Side-chain swaps in an antibody Fv against a Sphingomonas HTH HARE-type protein

The target is the HTH HARE-type domain-containing protein from Sphingomonas sp. Leaf208.

Target sequence: MLDGCGTDNRNDLLIIAIEALLESGKYTGRDIVSAAVALGFKASHAGAILNANRGGNPARHRWQRGVEGVYYLHPVKMAA

Starting Fv, numbered sequentially along each chain: VH: QVQLQQPGTDLVKPGASVKLSCKASGYTFIFAVFHWVKQRPGQGLEWIGNILPFFGNTNQNEKFKNKATLTVDKSSSTAYMHLSSLTSEDSAVYYCAISRRGFGYWGQGTTLTVSS VL: DIVMTQSQKFMSTSVGDRVSVTCKASQNVYNNLAWYQQKPGQSPKALIYSASYRYSGVPDRFTGSGSGTDFTLTISDVQSEDLTEYFCEQHSGGSSTFGGGTKLEIK

Predicted complex (target, then binder):
């Protein structure tokens, strides 16, 4: 499914995929990594992307880890 | 612009099955989170579940676990809901929707009538 | 399951008034709360996401407020087209549940 993507494309693809996953439901870091591995990503790569985009600043980070390790998307004003 | 196209009506007999469709346009299909919502006449809204085309996984209301099966066809940009063992309790309007922090995009709904 | 309660099924109001529709969650849903409008024979229309942000094209007279368990949709300067039904919806726990709805009627 993910053949032909470069490293930057695979990083971007994984970010977009994680955002869709977090939009759909309640997932821990383990759940997210497992979902990515099922699609052919290495666990270490998925973990690195998950961590690199995690943080408390919605201007800089795409998601945050909340209570009991459950990830959530930052609330952002959507474009028209 | 995002559009979710659903057939307007479907009439089926008790005990049969039906496959409801939701064709999406104006949105990148594989990154959408598709939802299905039931509304019986004069009643509120009931979430059935969602499906993520990219991952292929579903999240589903336990009430509908044995009633509804959610699938997608990426080549036609269409989400499907299969309803089995139909009874009069399944007569309702069924909406598809795409979520962006809430259900921002809705289809016009399919009115399903289960009648002898 | 998280239960969403809209305790007022019907509310009477007049054009030009300010009205507030309430919604209570059975447990903390944080800001994972949306409001919808539904006119007879139509699909729901999204008004508010993340408790307080308006969807594109939604008039400024619609305001969402609250967090956690207690949420309010306020309509200022009510217009005749606003005299219809409103639902809250939560999506905090990996599933979605809707409130029972509140119908605004002319006084």
């Amino acid at each position: 499914m993910l053949d032909g993507c470069g490293t930057d494309n695979r990083n971007d693809l994984l970010i977009i995929a994680i955002e869709a996953l977090l939009e759909s439901g309640k997932y821990t870091g383990r759940d997210i990594v497992s979902a990515a591995v099922a699609l052919g990503f290495k666990a270490s790569h998925a973990g690195a992307i998950l961590n690199a985009n995690r943080g408390g600043n919605p201007a800089r980070h795409r998601w945050q880890r909340g209570v009991e390790g459950v990830y959530y998307l930052h609330p952002v004003k959507m474009a028209a | 612009q995002v559009q979710l196209q659903q057939p307007g009506t479907d009439l089926v007999k008790p005990g049969a099955s039906v496959k409801l469709s939701c064709k999406a346009s104006g949105y990148t299909f594989i990154f959408a989170v598709f939802h299905w919502v039931k509304q019986r006449p004069g009643q509120g809204l009931e979430w059935i579940g969602n499906i993520l085309p990219f991952f292929g996984n579903t999240n589903q209301n336990e009430k509908f676990k044995n009633k509804a099966t959610l699938t997608v066809d990426k080549s036609s940009s269409t989400a499907y809901m299969h309803l089995s063992s139909l009874t009069s309790e399944d007569s309702a309007v069924y909406y598809c929707a795409i979520s962006r922090r809430g259900f921002g995009y809705w289809g016009q709904g399919t009115t399903l009538t289960v009648s002898s | 399951d998280i239960v969403m309660t809209q305790s007022q099924k019907f509310m009477s109001t007049s054009v030009g008034d300010r009205v507030s529709v309430t919604c209570k969650a059975s447990q903390n849903v944080y800001n994972n709360l949306a409001w919808y409008q539904q006119k007879p024979g139509q699909s729901p229309k999204a008004l508010i996401y993340s408790a307080s942000y308006r969807y594109s094209g939604v008039p400024d007279r619609f305001t969402g407020s609250g967090s956690g368990t207690d949420f309010t949709l306020t309509i200022s300067d009510v217009q005749s087209e606003d005299l219809t039904e409103y639902f809250c919806e939560q999506h905090s726990g990996g599933s979605s549940t809707f409130g029972g709805g509140t119908k605004l009627e002319i006084k």

All structures and effects on binding described here are computed predictions, not measurements.

The first candidate is VH N50H, in CDR-H2. Asn50 rests against target Ser24 and hydrogen bonds to its backbone. The variant's predicted interaction is far weaker than that of the starting sequence. Histidine still touches Ser24 but makes no hydrogen bond, and the bond from VH Asn59 to target Tyr27 also goes. The bulkier ring probably cannot reproduce the amide's geometry and disturbs its neighbours.

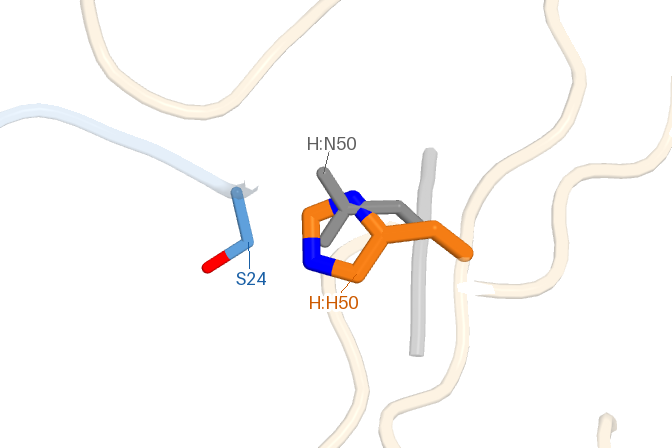
VH N50H beside target Ser24, with the old side chain in gray, the new one in orange and target residues in blue. In every panel, a dashed line is a polar contact in that particular model; the description keeps to bonds found in a majority of the models.

Next is VH R100G, in CDR-H3, where Arg100 lies against target Met78. This swap makes the Fv bind much worse in the prediction. The modelled pose is too uncertain to read contacts from. Losing the long side chain, loosening the loop with a glycine, or both could be responsible.

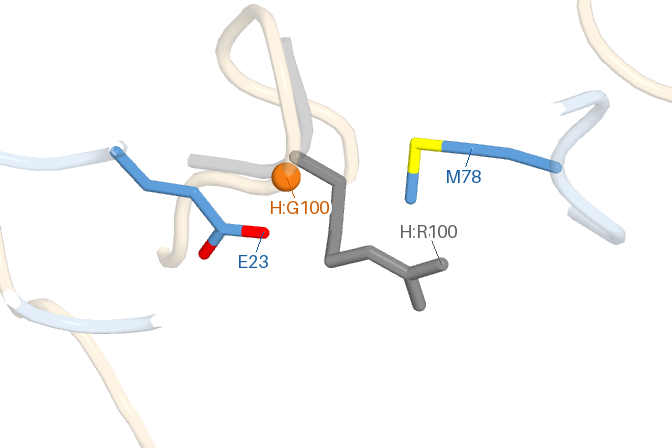
VH R100G, with target Glu23 and Met78.

VH F54R changes a CDR-H2 ring that touches target Leu2, Leu13, Ala17 and Leu39. The computed effect is unfavorable for binding. Arginine keeps only Leu39, while VH Phe31 shifts from target Leu13 to Ala17. A charged group seems poorly suited to this patch, which offers hydrocarbon and little to compensate for stripping away water.

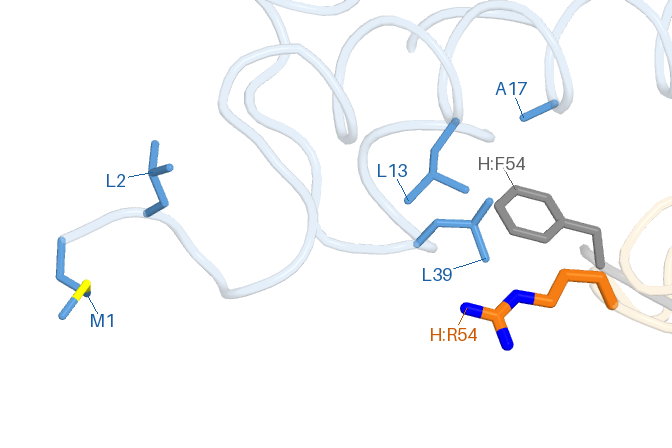
VH F54R, with target Leu2, Leu13, Ala17 and Leu39.

One position along comes VH F55L. Phe55 sits among the target's helical residues Ala17, Leu21, Ala35 and Leu39. The prediction is that the swap strengthens binding, and this candidate becomes the parent sequence. Leucine itself touches only Ala35, but VH Phe31 gains target Ala17 and Ala20, and VL Tyr49 gains target Val76. VH Val33 and Phe54 give up target Ala20 and Leu13, respectively. My reading is that a smaller hydrophobic side chain lets the Fv settle differently against the helices.

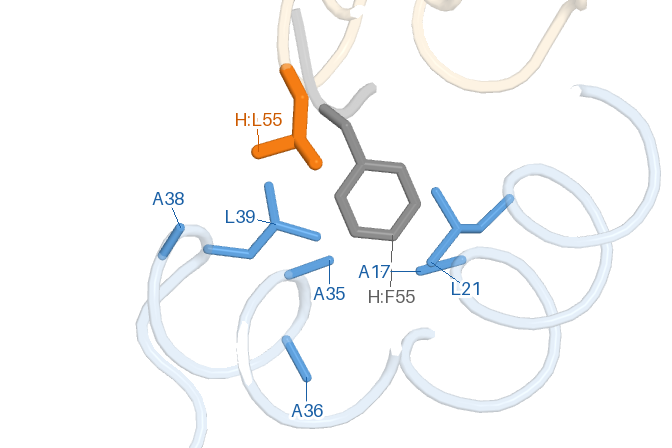
VH F55L, with target Ala17, Leu21, Ala35 and Leu39.

VH F103R alters a CDR-H3 residue with no consistent target contact. It would seem to leave predicted affinity lower than the parent's. Arginine makes no lasting contact either. Hydrogen bonds appear from the backbones of VH Gly102 and VL Gly93 to target Glu23 and Lys26, respectively. However, VH Arg100 leaves target Met78, and VH Arg101 loses both target Leu73 and its salt bridge to Glu23. Phe103 probably supports the loop from behind, a job that a charged residue does poorly.

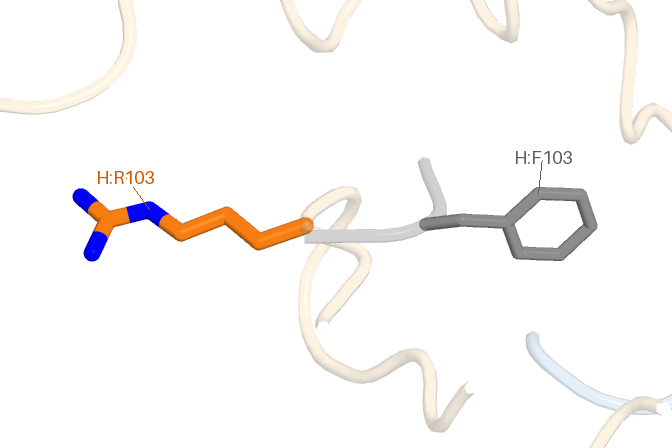
VH F103R, with the old binder laid onto the new pose and no target residue near enough to draw.

VL Y49W is a framework swap. Tyr49 lies against target Val76 and Met78 and hydrogen bonds to the backbone of both. The modelled interaction loses strength against the parent sequence. Tryptophan keeps the nonpolar contacts and adds Pro75, but the hydrogen bonds vanish. Extra surface apparently does not make up for a hydroxyl placed to meet the target's exposed backbone.

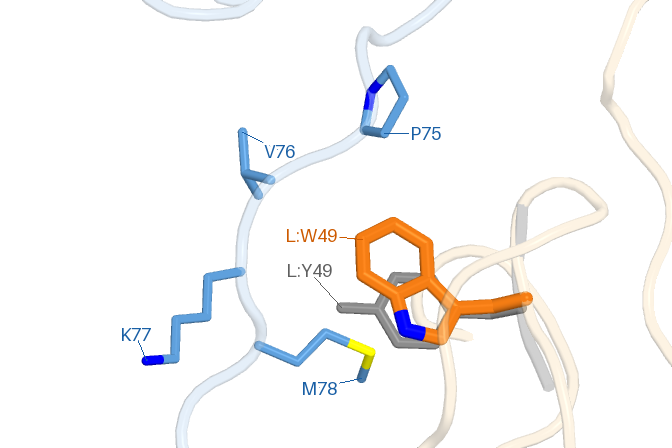
VL Y49W, with target Pro75, Val76, Lys77 and Met78.

Back in CDR-H3, the next candidate is VH R101I. Arg101 holds target Glu23 through both a backbone hydrogen bond and a salt bridge, leans on Leu73, and hydrogen bonds to the backbone of His74. With this swap the Fv is expected to bind far worse. Isoleucine retains the backbone bond to Glu23 but otherwise touches only Val76. VH Phe31 loses target Ala20 and VH Arg100 loses target Met78, although VL Asn31 picks up target Pro75. A short side chain branched next to the backbone may be unable to reach Leu73, and may distort the loop.

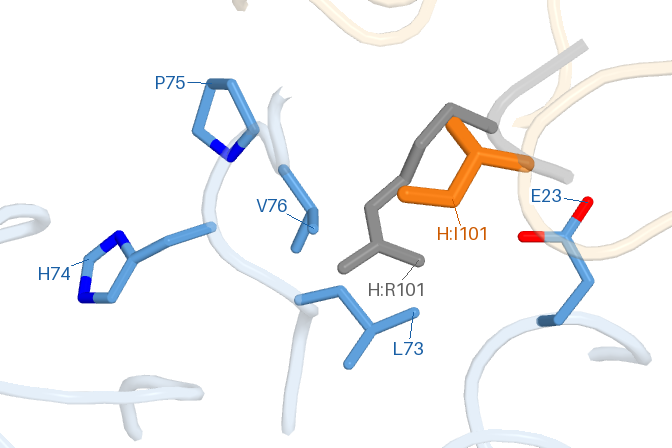
VH R101I, with target Glu23, Leu73, His74 and Val76.

VL S96G removes a CDR-L3 side chain that has no regular contact with the target. The predicted effect is favorable, so the swap joins VH F55L in the parent sequence. Glycine does not engage the target either, and the only contact change is that VH Ser99 stops pressing against target Glu23. The contacts do not explain the gain, though extra room or backbone freedom within the Fv might.

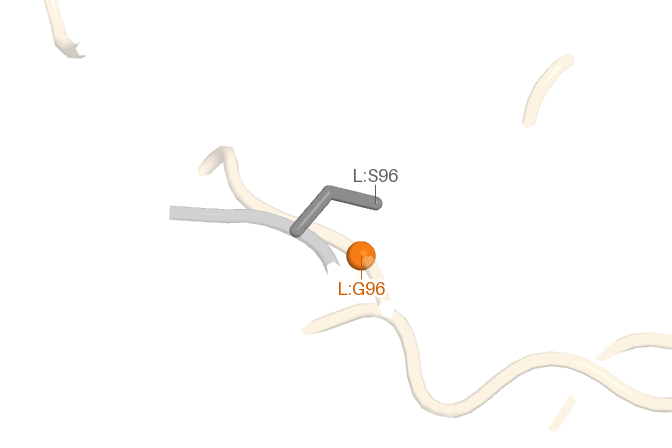
VL S96G, with no target residue near enough to draw.

VH F54M returns to Phe54, which in the current parent touches target Ala17 and Leu39. Going by the prediction, this strengthens binding, and it is carried forward. Methionine keeps both partners. Around it, VH Ile30 reaches target Cys5, VH Asn57 gains a hydrogen bond to target Ser24, and VH Ser99 again meets target Glu23. Methionine is flexible like arginine but uncharged, so it can probably mould to the nonpolar patch while letting its neighbours close in.

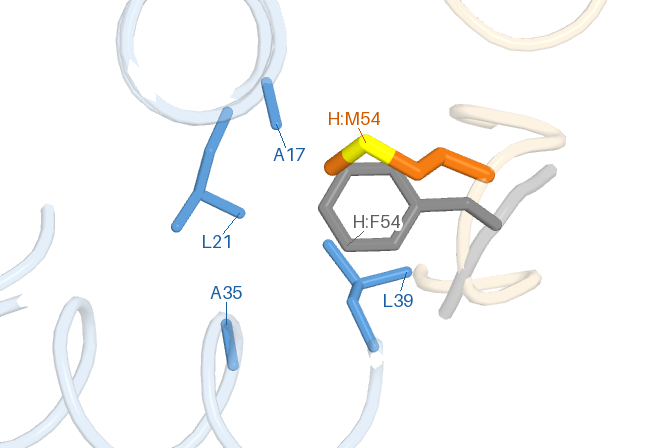
VH F54M, with target Ala17, Leu21, Ala35 and Leu39.

In CDR-L2, VL S50G takes away a serine that rests on target Pro75. Predicted affinity appears to stay about where it was, and the parent sequence stands. Glycine only grazes the proline, which suggests that this small contact contributes little.

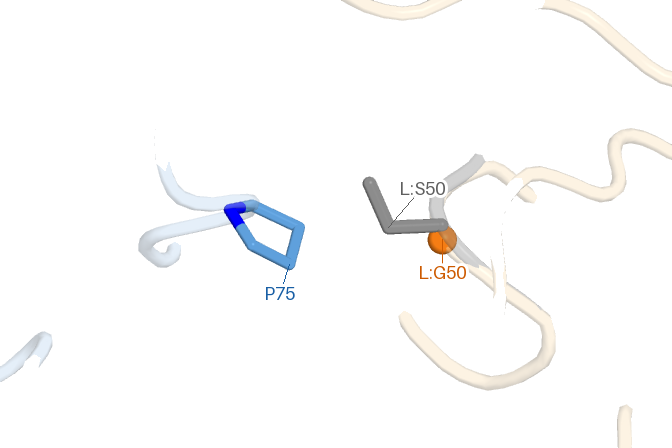
VL S50G, with target Pro75.

VH I30M, in CDR-H1, replaces an isoleucine touching Leu2 and Cys5 near the target's N terminus. The variant's computed interaction roughly keeps the strength of the parent's, and the swap is not retained. Methionine contacts Met1 instead. This terminal loop may be accommodating enough that one hydrophobic contact serves as well as another.

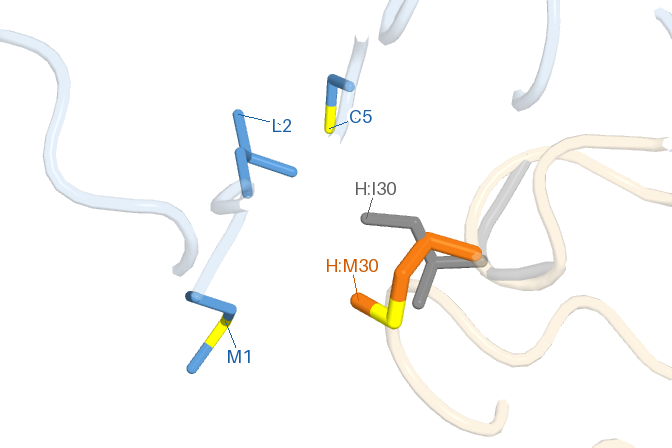
VH I30M, with target Met1, Leu2 and Cys5.

VL Y53W enlarges a CDR-L2 ring that lies against target Pro75. The Fv is predicted to bind much as before, so Tyr53 stays. Tryptophan extends over Pro75, Val76 and Lys77, but VL Tyr49 loses its nonpolar contact with target Val76. The larger ring seems to take over surface from a neighbour, with no net benefit.

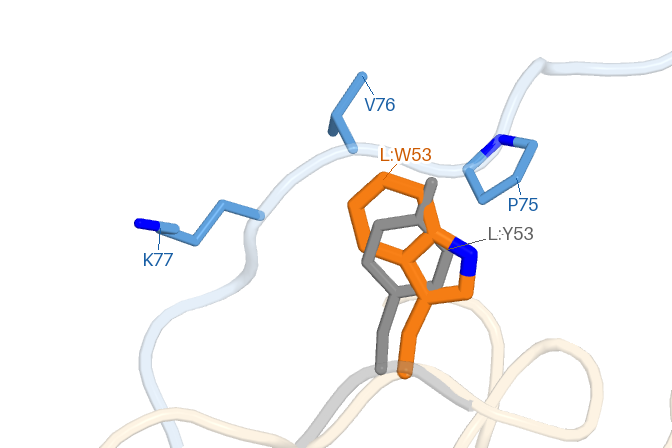
VL Y53W, with target Pro75, Val76 and Lys77.

VH V33S changes a CDR-H1 valine seated against Glu23 and Ser24 on a target helix. The modelled effect on binding is unfavorable. Serine touches only Ser24, while VH Ile30 slips off target Cys5 and VH Ser99 loses its close fit against target Glu23. Although its partners are polar, valine probably works by filling space against their carbon atoms, which serine is too small to do.

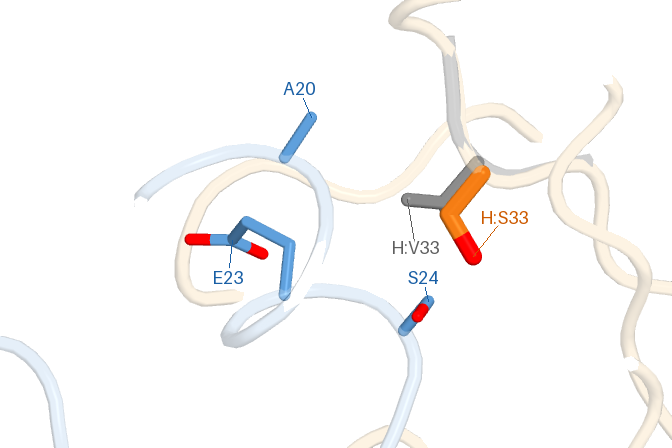
VH V33S, with target Ala20, Glu23 and Ser24.

VH N57D acts on a CDR-H2 asparagine that hydrogen bonds to target Ser24 and Tyr27. The swap is predicted to weaken binding. Aspartate keeps the bond to Tyr27 but loses the one to Ser24, and a new contact between VH Met54 and target Leu21 does not compensate. The two side chains are nearly the same shape, so the likely causes are the missing amide donor and the cost of partly burying a charge.

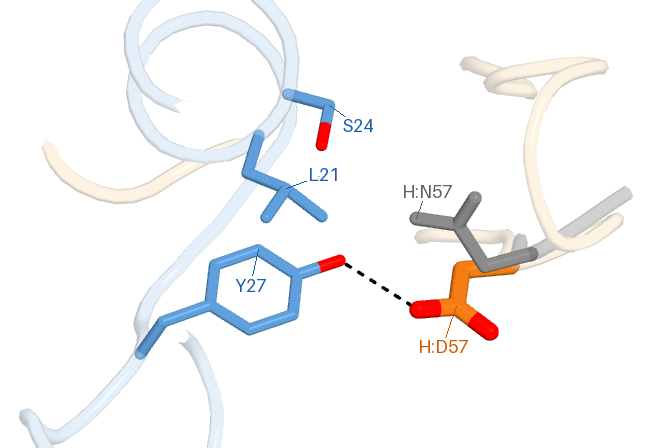
VH N57D, with target Leu21, Ser24 and Tyr27.

VH R101M revisits Arg101, which now touches target Met78 as well as Leu73 and still bonds to Glu23 and the His74 backbone. Computed affinity would seem to remain about level, and the parent keeps its arginine. Methionine loses the salt bridge and the His74 bond but preserves the backbone bond to Glu23 and lies along Leu73, Pro75 and Met78. VL His91 also gains a hydrogen bond to target Glu23. Set beside isoleucine, this suggests that a long, flexible side chain matters more than the charge, at least when Glu23 finds another partner.

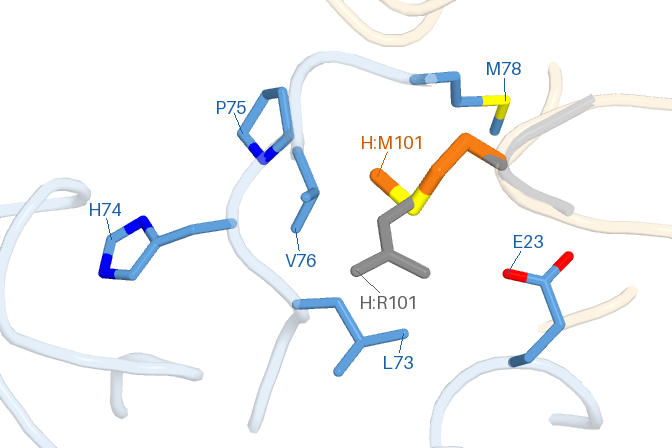
VH R101M, with target Glu23, Leu73, His74, Pro75 and Met78.

The best design is therefore VH F54M + VH F55L + VL S96G. It is predicted to bind far better than the starting Fv, and its interface is modelled with confidence.

Final sequence: VH: QVQLQQPGTDLVKPGASVKLSCKASGYTFIFAVFHWVKQRPGQGLEWIGNILPMLGNTNQNEKFKNKATLTVDKSSSTAYMHLSSLTSEDSAVYYCAISRRGFGYWGQGTTLTVSS VL: DIVMTQSQKFMSTSVGDRVSVTCKASQNVYNNLAWYQQKPGQSPKALIYSASYRYSGVPDRFTGSGSGTDFTLTISDVQSEDLTEYFCEQHSGGSGTFGGGTKLEIK

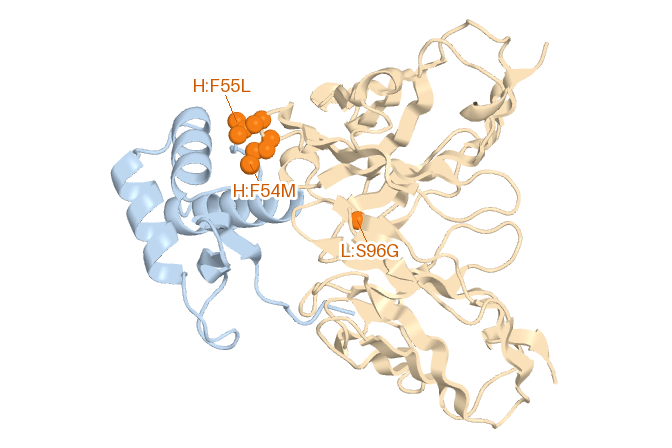
The whole final complex, with the target in pale blue, the Fv in pale orange and the side chains that differ from the start as orange spheres.

Against the target's nonpolar helical face, from Ile16 to Leu21 plus Ala35 and Leu39, the predictions favor hydrophobic side chains. Methionine at VH 54 and leucine at VH 55 are preferred to phenylalanine, alongside the untested VH Phe31 and Leu52. Around target Glu23, Ser24 and Tyr27, they favor valine at VH 33 and neutral amides at VH 50 and 57, in a hydrogen-bond network that includes VH Asn59.

Toward the target's C terminus, from Leu73 to Met78, they favor arginine at VH 100, a long arginine or methionine at VH 101, and a tyrosine at VL 49 that can bond to the backbone. Away from the contacts, VH Phe103 and VL Gly96 are preferred, while VH 30, VL 50 and VL 53 tolerate the swaps tried. The predictions argue against adding charge at VH 54, 57 or 103, shortening VH 33, 100 or 101, and trading a well-placed hydrogen bond for a bigger ring.